Student: The target is a predicted bacterial thioesterase: MTTAADTPTLAIDSQYELAYRVSGSDSPRTLCSEPGDDFPDVLATARMVGLLELAAARLMRPLLKDGELSVGVGVDVTHLAATPLFETVRARATFLGMDGKLYAFRVELFDDGGKVGEGRHTRAIVATERLLKSTEKRLQAARNPQS

The starting design is a 92-residue minibinder: GLSLIEQAEQVRKAFIATADAYVKVSSLKGKPGFDPKRDRELLKKLQPIWSRFMDLRKEAIAQGDPEARAAIERIMAQMDEANARIVAFYEN

Modelled complex:
């Protein structure tokens, strides 16, 4: 038996952090599509979630075999404070262990003023081709209801 | 006066010019000649220029003209390319 150096495992409390400059397109105003839609020009909560997912995905990257990717399953995060556009944020993921087959993470976002977001995130490892085929079959079954 | 799309083009030009100036100043970070006051000043200018563009985009959406909407979205894509230059420079 090999030790923790068996490369497909992830030690509890392992961390990954990425730095990202908030762009203009990270404003929730990019979602506006009808008269009356409006939002403040700050980092969108949805974009914060994407950065937190990216941090967790990068932390998991060494676990992936050929033909595999990770996908997000659960997201439970709170956006604690707004960050102006063009400021830098740092997204951090910490591995907490397994929740069944899922990899569980604490996720946190910081700007120069401190912590601006935090929560929990779970991810699964999938075989990409199998996932894509299953999505096609699910939609085809819904559109062609022959029993 | 200027049409909504002509105003958006002026804002795009100002944004790209400011972004390019920022990248030039910021390329000296950690080297002799870096001016941190100028770096921060240019970075701070980007937000109000972007927000003015988003106000023009809001007006284009309200007008409901598909050609104006398509033009504004093309202009936004050009500004996003400048965003990518800013981001790539700093993500080391």
């Amino acid at each position: 038996m090999t030790t923790a150096a068996d490369t497909p495992t992830l030690a509890i409390d392992s961390q990954y952090e990425l730095a990202y400059r908030v762009s203009g397109s990270d404003s929730p105003r990019t979602l506006c599509s009808e008269p009356g839609d409006d939002f403040p020009d700050v980092l969108a909560t949805a974009r914060m979630v994407g950065l937190l997912e990216l941090a967790a995905a990068r932390l998991m990257r060494p676990l992936l075999k050929d033909g595999e990717l990770s996908v997000g399953v659960g997201v439970d995060v709170t956006h604690l404070a707004a960050t102006p556009l063009f400021e830098t944020v740092r997204a951090r993921a910490t591995f907490l262990g397994m929740d069944g087959k899922l990899y569980a993470f604490r996720v946190e976002l910081f700007d120069d003023g401190g912590k601006v977001g935090e929560g929990r995130h779970t991810r699964a490892i999938v075989a990409t081709e199998r996932l894509l085929k299953s999505t096609e079959k699910r939609l085809q079954a819904a559109r062609n209801p022959q029993s | 006066g200027l049409s909504l799309i002509e105003q958006a083009e002026q804002v795009r030009k100002a944004f790209i010019a400011t972004a390019d100036a920022y990248v030039k100043v910021s390329s000296l970070k950690g080297k002799p000649g870096f001016d941190p006051k100028r770096d921060r000043e240019l970075l701070k200018k980007l937000q109000p220029i972007w927000s003015r563009f988003m106000d023009l985009r809001k007006e284009a959406i309200a007008q409901g003209d598909p050609e104006a909407r398509a033009a504004i979205e093309r202009i936004m894509a050009q500004m996003d390319e400048a965003n990518a230059r800013i981001v790539a420079f700093y993500e080391n």

How does it sit?

Tutor: Mostly on its second helix. Binder L46, Q47 and W50 gather around target F86, while binder R40, D55 and K58 form salt bridges with target E87, R29 and D38. Every structure and binding outcome here is computed from a modelled interface, not measured.

Student: The first trial combines L43→I and L56→I. L43 rests on target R21; L56 has no steady contact. A help or a hindrance?

Tutor: A predicted help, so this becomes the template, the best design so far. I43 reaches target F86 as well as R21, while I56 stays uninvolved. The branched chain may fit better, but neither substitution is tested alone.

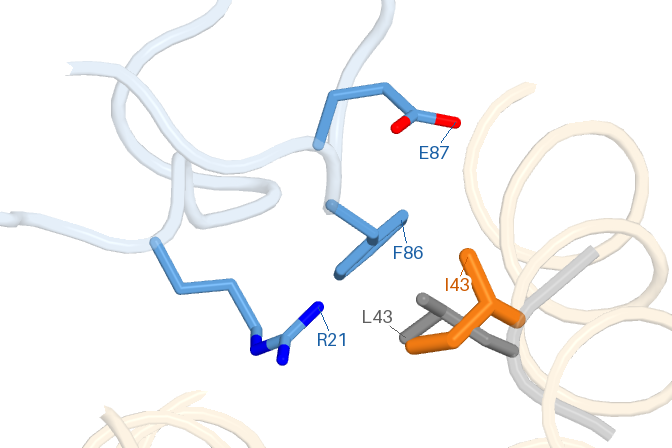
L43→I near target R21, F86 and E87, with the old side chain gray, the new one orange and target residues blue. Only one of the repeated predictions is pictured each time, with dashes for its possible hydrogen bonds; the text follows the consensus of the predictions, so the two can differ.

Student: Next are M54→A and M76→L. M54 lies against target R29 and T30; M76 has no lasting contact. Is affinity gained or lost?

Tutor: Predicted affinity drops sharply, and no reliable pose emerges. Losing methionine's packing could be responsible, though L76 may contribute.

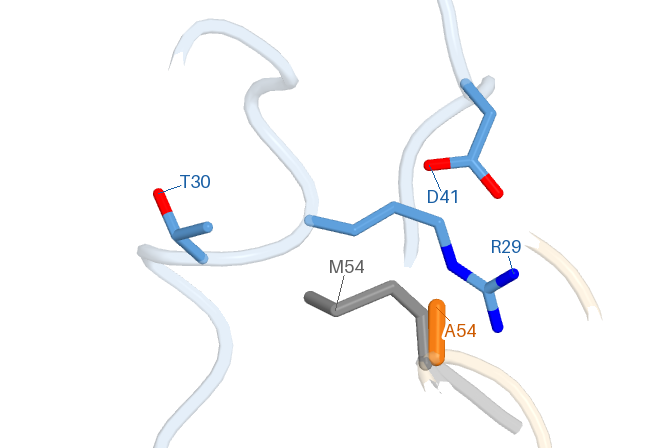
M54→A near target R29, T30 and D41.

Student: S51 hydrogen-bonds to target D41. Hypothetically, would S51→K leave the binder with a firmer or a looser hold on the target?

Tutor: Neither, in the prediction, so the template stays. K51 only grazes target R29 and D41, suggesting that serine's bond is dispensable.

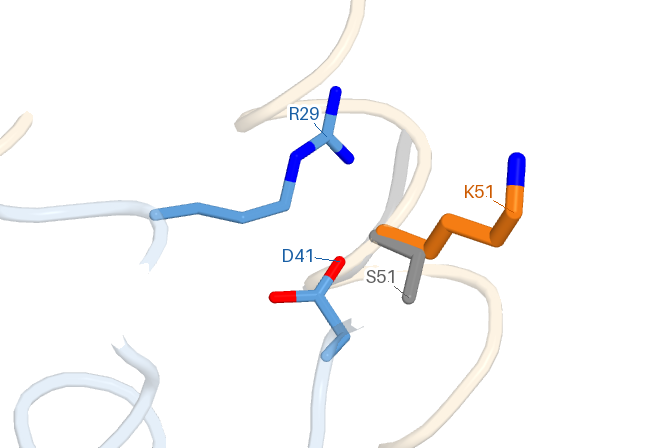
S51→K near target R29 and D41.

Student: Classify M76→K, at that noncontacting methionine in helix 3: is binding increased, decreased or unchanged?

Tutor: Greatly increased, by prediction, and this is the new template. K76 packs against target T30, which binder M54 releases. Binder S26 gains a hydrogen bond to target R21, and binder N83 one to the target G24 backbone. Lysine's long stem and polar tip may suit this polar surface, helping helix 3 settle.

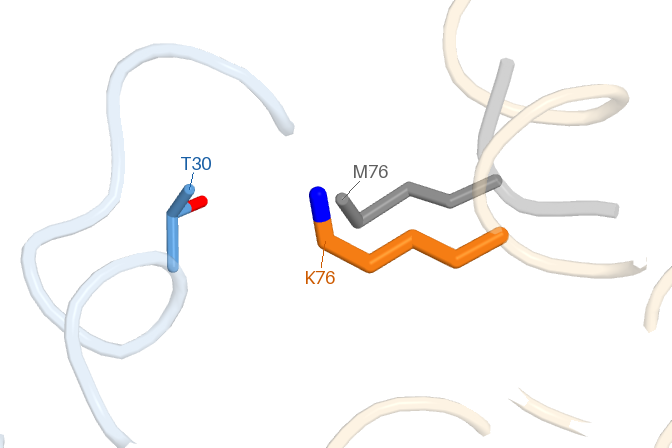
M76→K near target T30.

Student: M54 now rests on target R29, and V87 on target Y20. Are M54→D and V87→S together predicted to strengthen or weaken binding?

Tutor: To weaken it. S87 hydrogen-bonds to target Y20 and S23, but D54 sits close to target D41. Repulsion between the acids is a plausible cause, though the pair leaves it unproven.

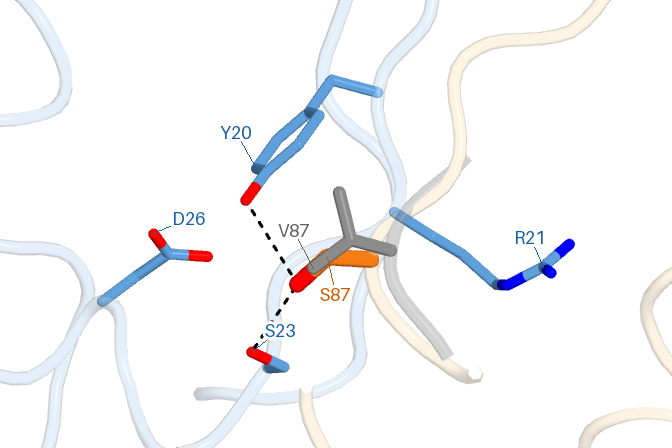
V87→S near target Y20, R21, S23 and D26.

Student: I61 covers target C32, S33, E34 and P35. Does I61→E undermine what the template does well?

Tutor: Yes, severely, in the model. E61 merely brushes target S33 and P35, and binder R57 and R69 lose hydrogen bonds to the target backbone. A charged group probably cannot replace isoleucine's nonpolar fit on this loop.

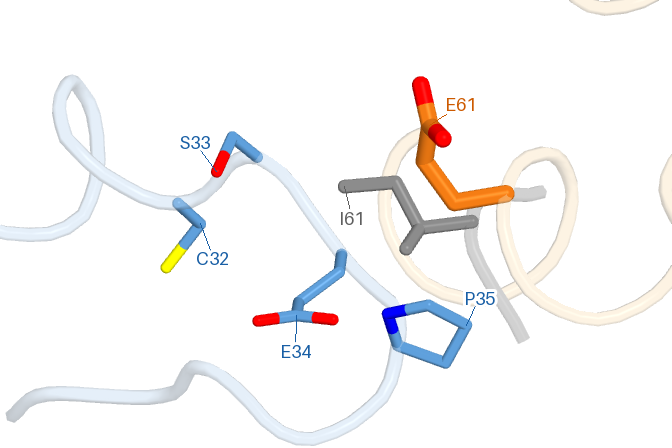
I61→E near target C32, S33, E34 and P35.

Student: What is your verdict on S51→T with D80→E? S51 hydrogen-bonds to target D41, and D80 to target S25.

Tutor: A major predicted hindrance. T51 keeps its bond, whereas E80 only leans on target S25. That makes position 80 the likelier suspect, though the pair cannot settle it.

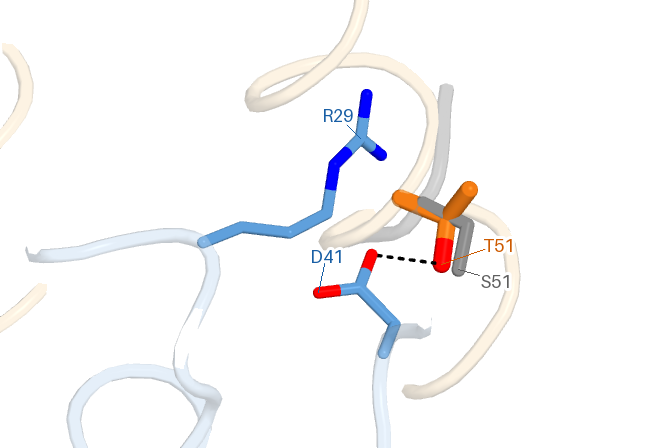
S51→T near target R29 and D41.

Student: Take D80→E alone, replacing that partner of target S25. Does it gain or lose affinity?

Tutor: It loses much of its predicted affinity, so this substitution suffices for a large drop. E80 does bond to target S25 here, but binder N83 loses target G24 and binder S26 loses target R21. The extra methylene may push neighbouring contacts out of register.

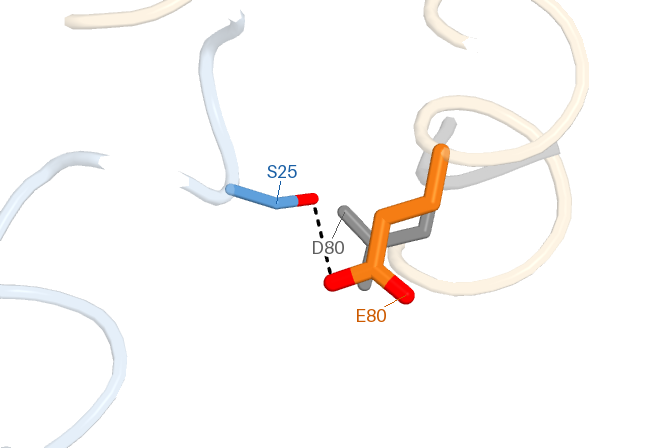
D80→E near target S25.

Student: S26 hydrogen-bonds to target R21, and E91 skims target Y16 and R58. Would S26→L with E91→K be better or worse?

Tutor: Far worse, as modelled. L26 scarcely reaches target R21, and K91 has no steady partner. Leucine cannot supply serine's hydrogen bond, but the charge reversal could matter too.

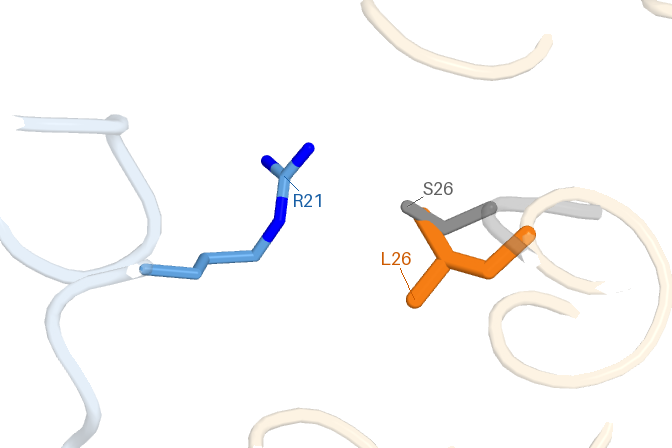
S26→L near target R21.

Student: A62 lightly touches target P35. How would you classify A62→N?

Tutor: Predicted binding is essentially unchanged, so A62 stays. N62 hydrogen-bonds to the target G36 backbone, perhaps gaining little over bonding to water at this edge.

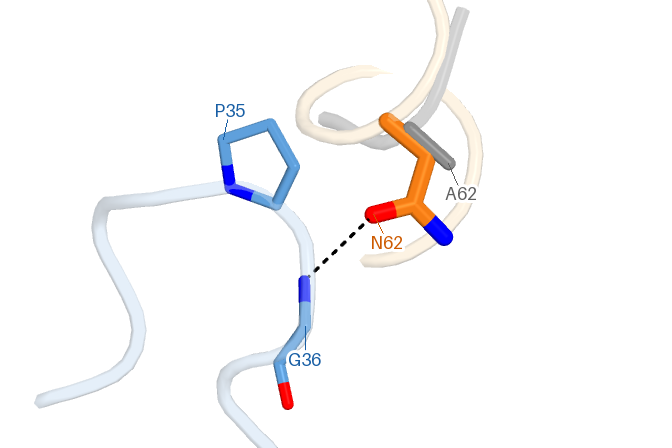
A62→N near target P35 and G36.

Student: Is D80→H, again replacing the aspartate bonded to target S25, predicted to strengthen or weaken binding?

Tutor: To weaken it greatly. H80 keeps the bond and packs on S25, yet binder N83 again loses packing on target G24. Since glutamate preserves the charge and also fares poorly, aspartate's short reach is probably what matters.

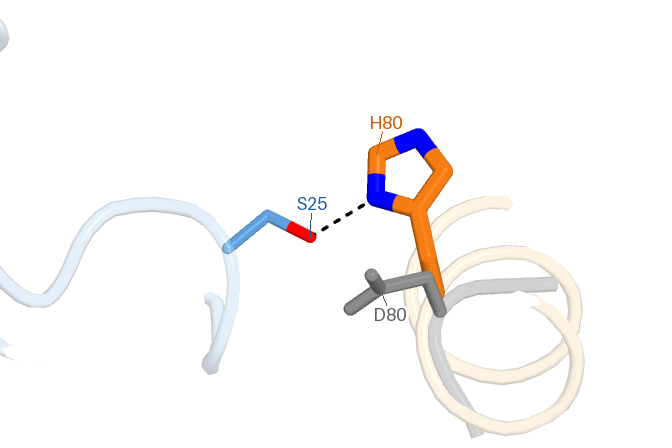
D80→H near target S25.

Student: R69 hydrogen-bonds to the target S33 backbone. Does R69→L undermine the template?

Tutor: Yes, the predicted loss is large. L69 makes no lasting contact, and binder S26 and N83 lose hydrogen bonds too. Arginine's long, polar side chain likely tethers helix 3 to the target loop.

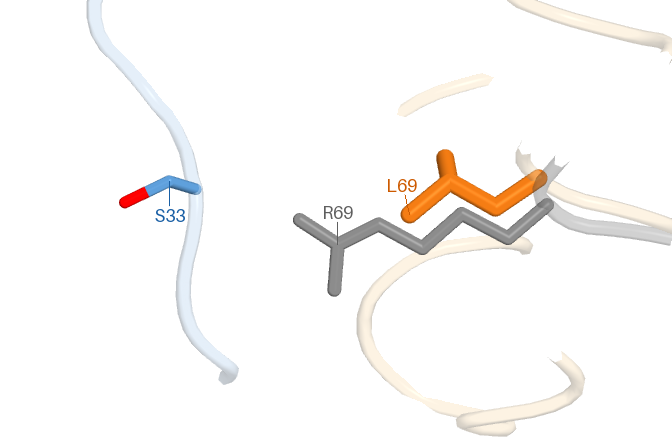
R69→L near target S33.

Student: Y22, in helix 1, lies against target R21. Is Y22→F a help or a hindrance?

Tutor: A predicted help, and it joins the template. F22 keeps the same packing. The ring appears sufficient, but the contacts don't explain why removing the hydroxyl helps.

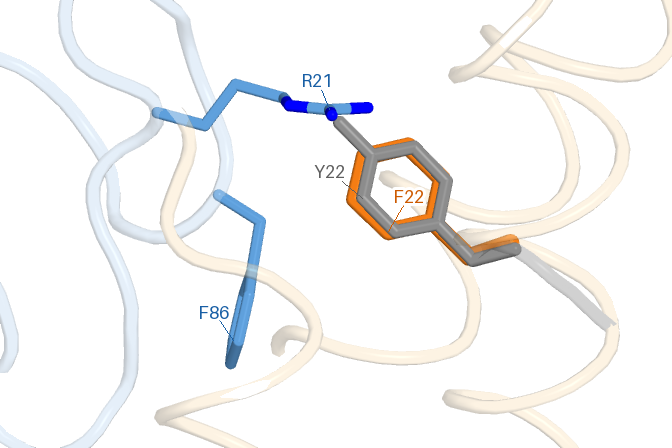
Y22→F near target R21 and F86.

Student: P36, in helix 2, has no steady target contact. Does P36→K gain or lose affinity?

Tutor: Neither; predicted affinity is about conserved, and P36 stays. K36 finds no partner either, probably because it lies away from the interface.

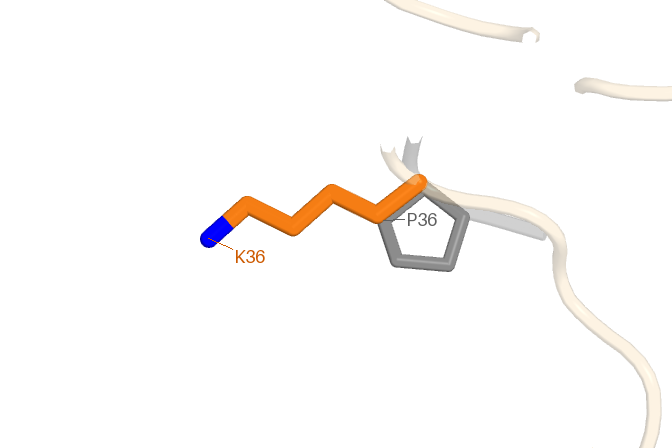
P36→K, with no target residue close enough to draw.

Student: Would I61→Y, at the isoleucine spanning target C32 through P35, be better or worse?

Tutor: Worse, by prediction. Y61 retains packing only on target S33. Taken with the glutamate trial, this suggests that the loop favors a compact aliphatic shape over a large ring or a charge.

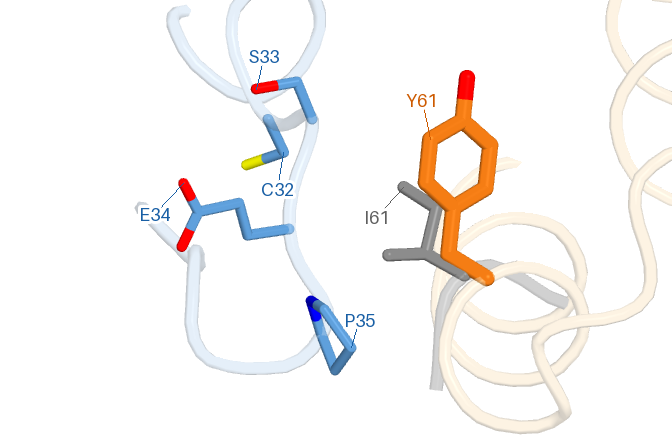
I61→Y near target C32, S33, E34 and P35.

Student: Classify P48→K with F89→G. P48 has no steady contact, while F89 packs against target L18, Y20, L51 and L54.

Tutor: Predicted binding is increased, and both enter the template. Neither new residue holds a target contact, but binder Y90 gains packing on target Y20 and T88. Glycine may let that tyrosine settle, or replacing proline may regularize helix 2; their effects aren't separated.

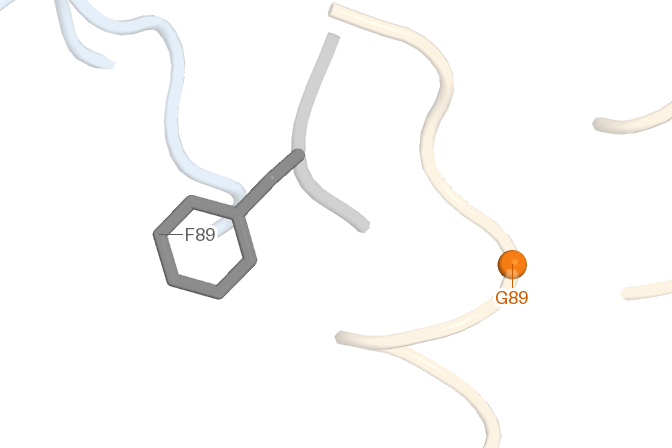
F89→G, with the old binder laid onto the new pose and no target residue close enough to draw.

Student: I43 rests on target F86, and M54 on target R29. Are I43→K and M54→D together predicted to strengthen or weaken binding?

Tutor: To weaken it greatly. K43 forms a salt bridge with target E87, but binder R40 loses its own, so the partner is merely exchanged. D54 again approaches target D41. Both trials containing D54 fall back, which is consistent with repulsion, though neither isolates it.

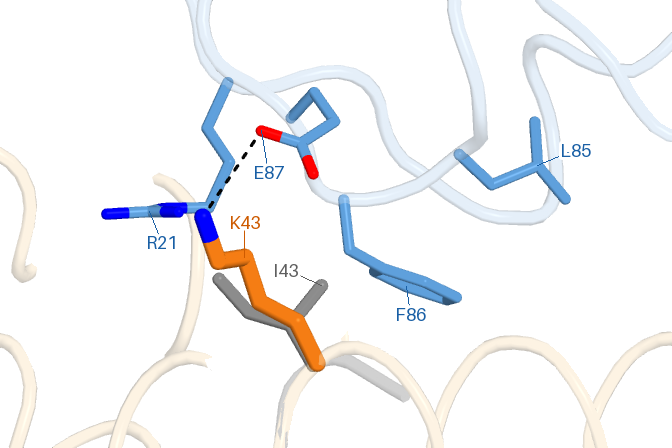
I43→K near target R21, L85, F86 and E87.

Student: Which design is best overall?

Tutor: The one carrying Y22→F, L43→I, P48→K, L56→I, M76→K and F89→G. Its modelled interface is confident, and its predicted binding is far better than the starting design's.

Its sequence is: GLSLIEQAEQVRKAFIATADAFVKVSSLKGKPGFDPKRDRELIKKLQKIWSRFMDIRKEAIAQGDPEARAAIERIKAQMDEANARIVAGYEN

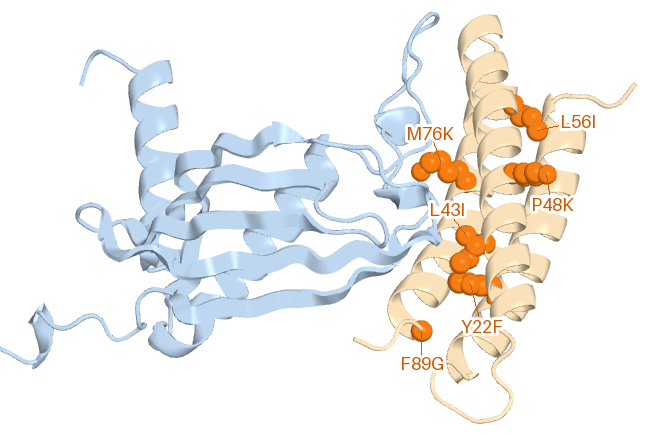
The final complex, with the target pale blue, the binder pale orange and side chains that differ from the start as orange spheres.

Student: What does this target want from a binder?

Tutor: The predictions favor a nonpolar cluster of binder F15, I43, L46 and W50 around target F86, with binder F22 and S26 meeting target R21 and binder Y90 lying across target Y20 and T88. They keep binder M54 on target R29, along with the salt bridges from binder R40, D55 and K58.

The clearest preferences come from single substitutions in the binder: compact, nonpolar I61 on the target's C32 to P35 loop, R69 donating to the target S33 backbone, K76 against target T30, and short D80 bonding to target S25.

The predictions argue against larger residues at binder position 80, glutamate or tyrosine at 61, and leucine at 69. Less certainly, they disfavor alanine or aspartate at 54 and losing the hydroxyl at 26. An added hydrogen bond or salt bridge is expected to offer little if it displaces contacts already in place.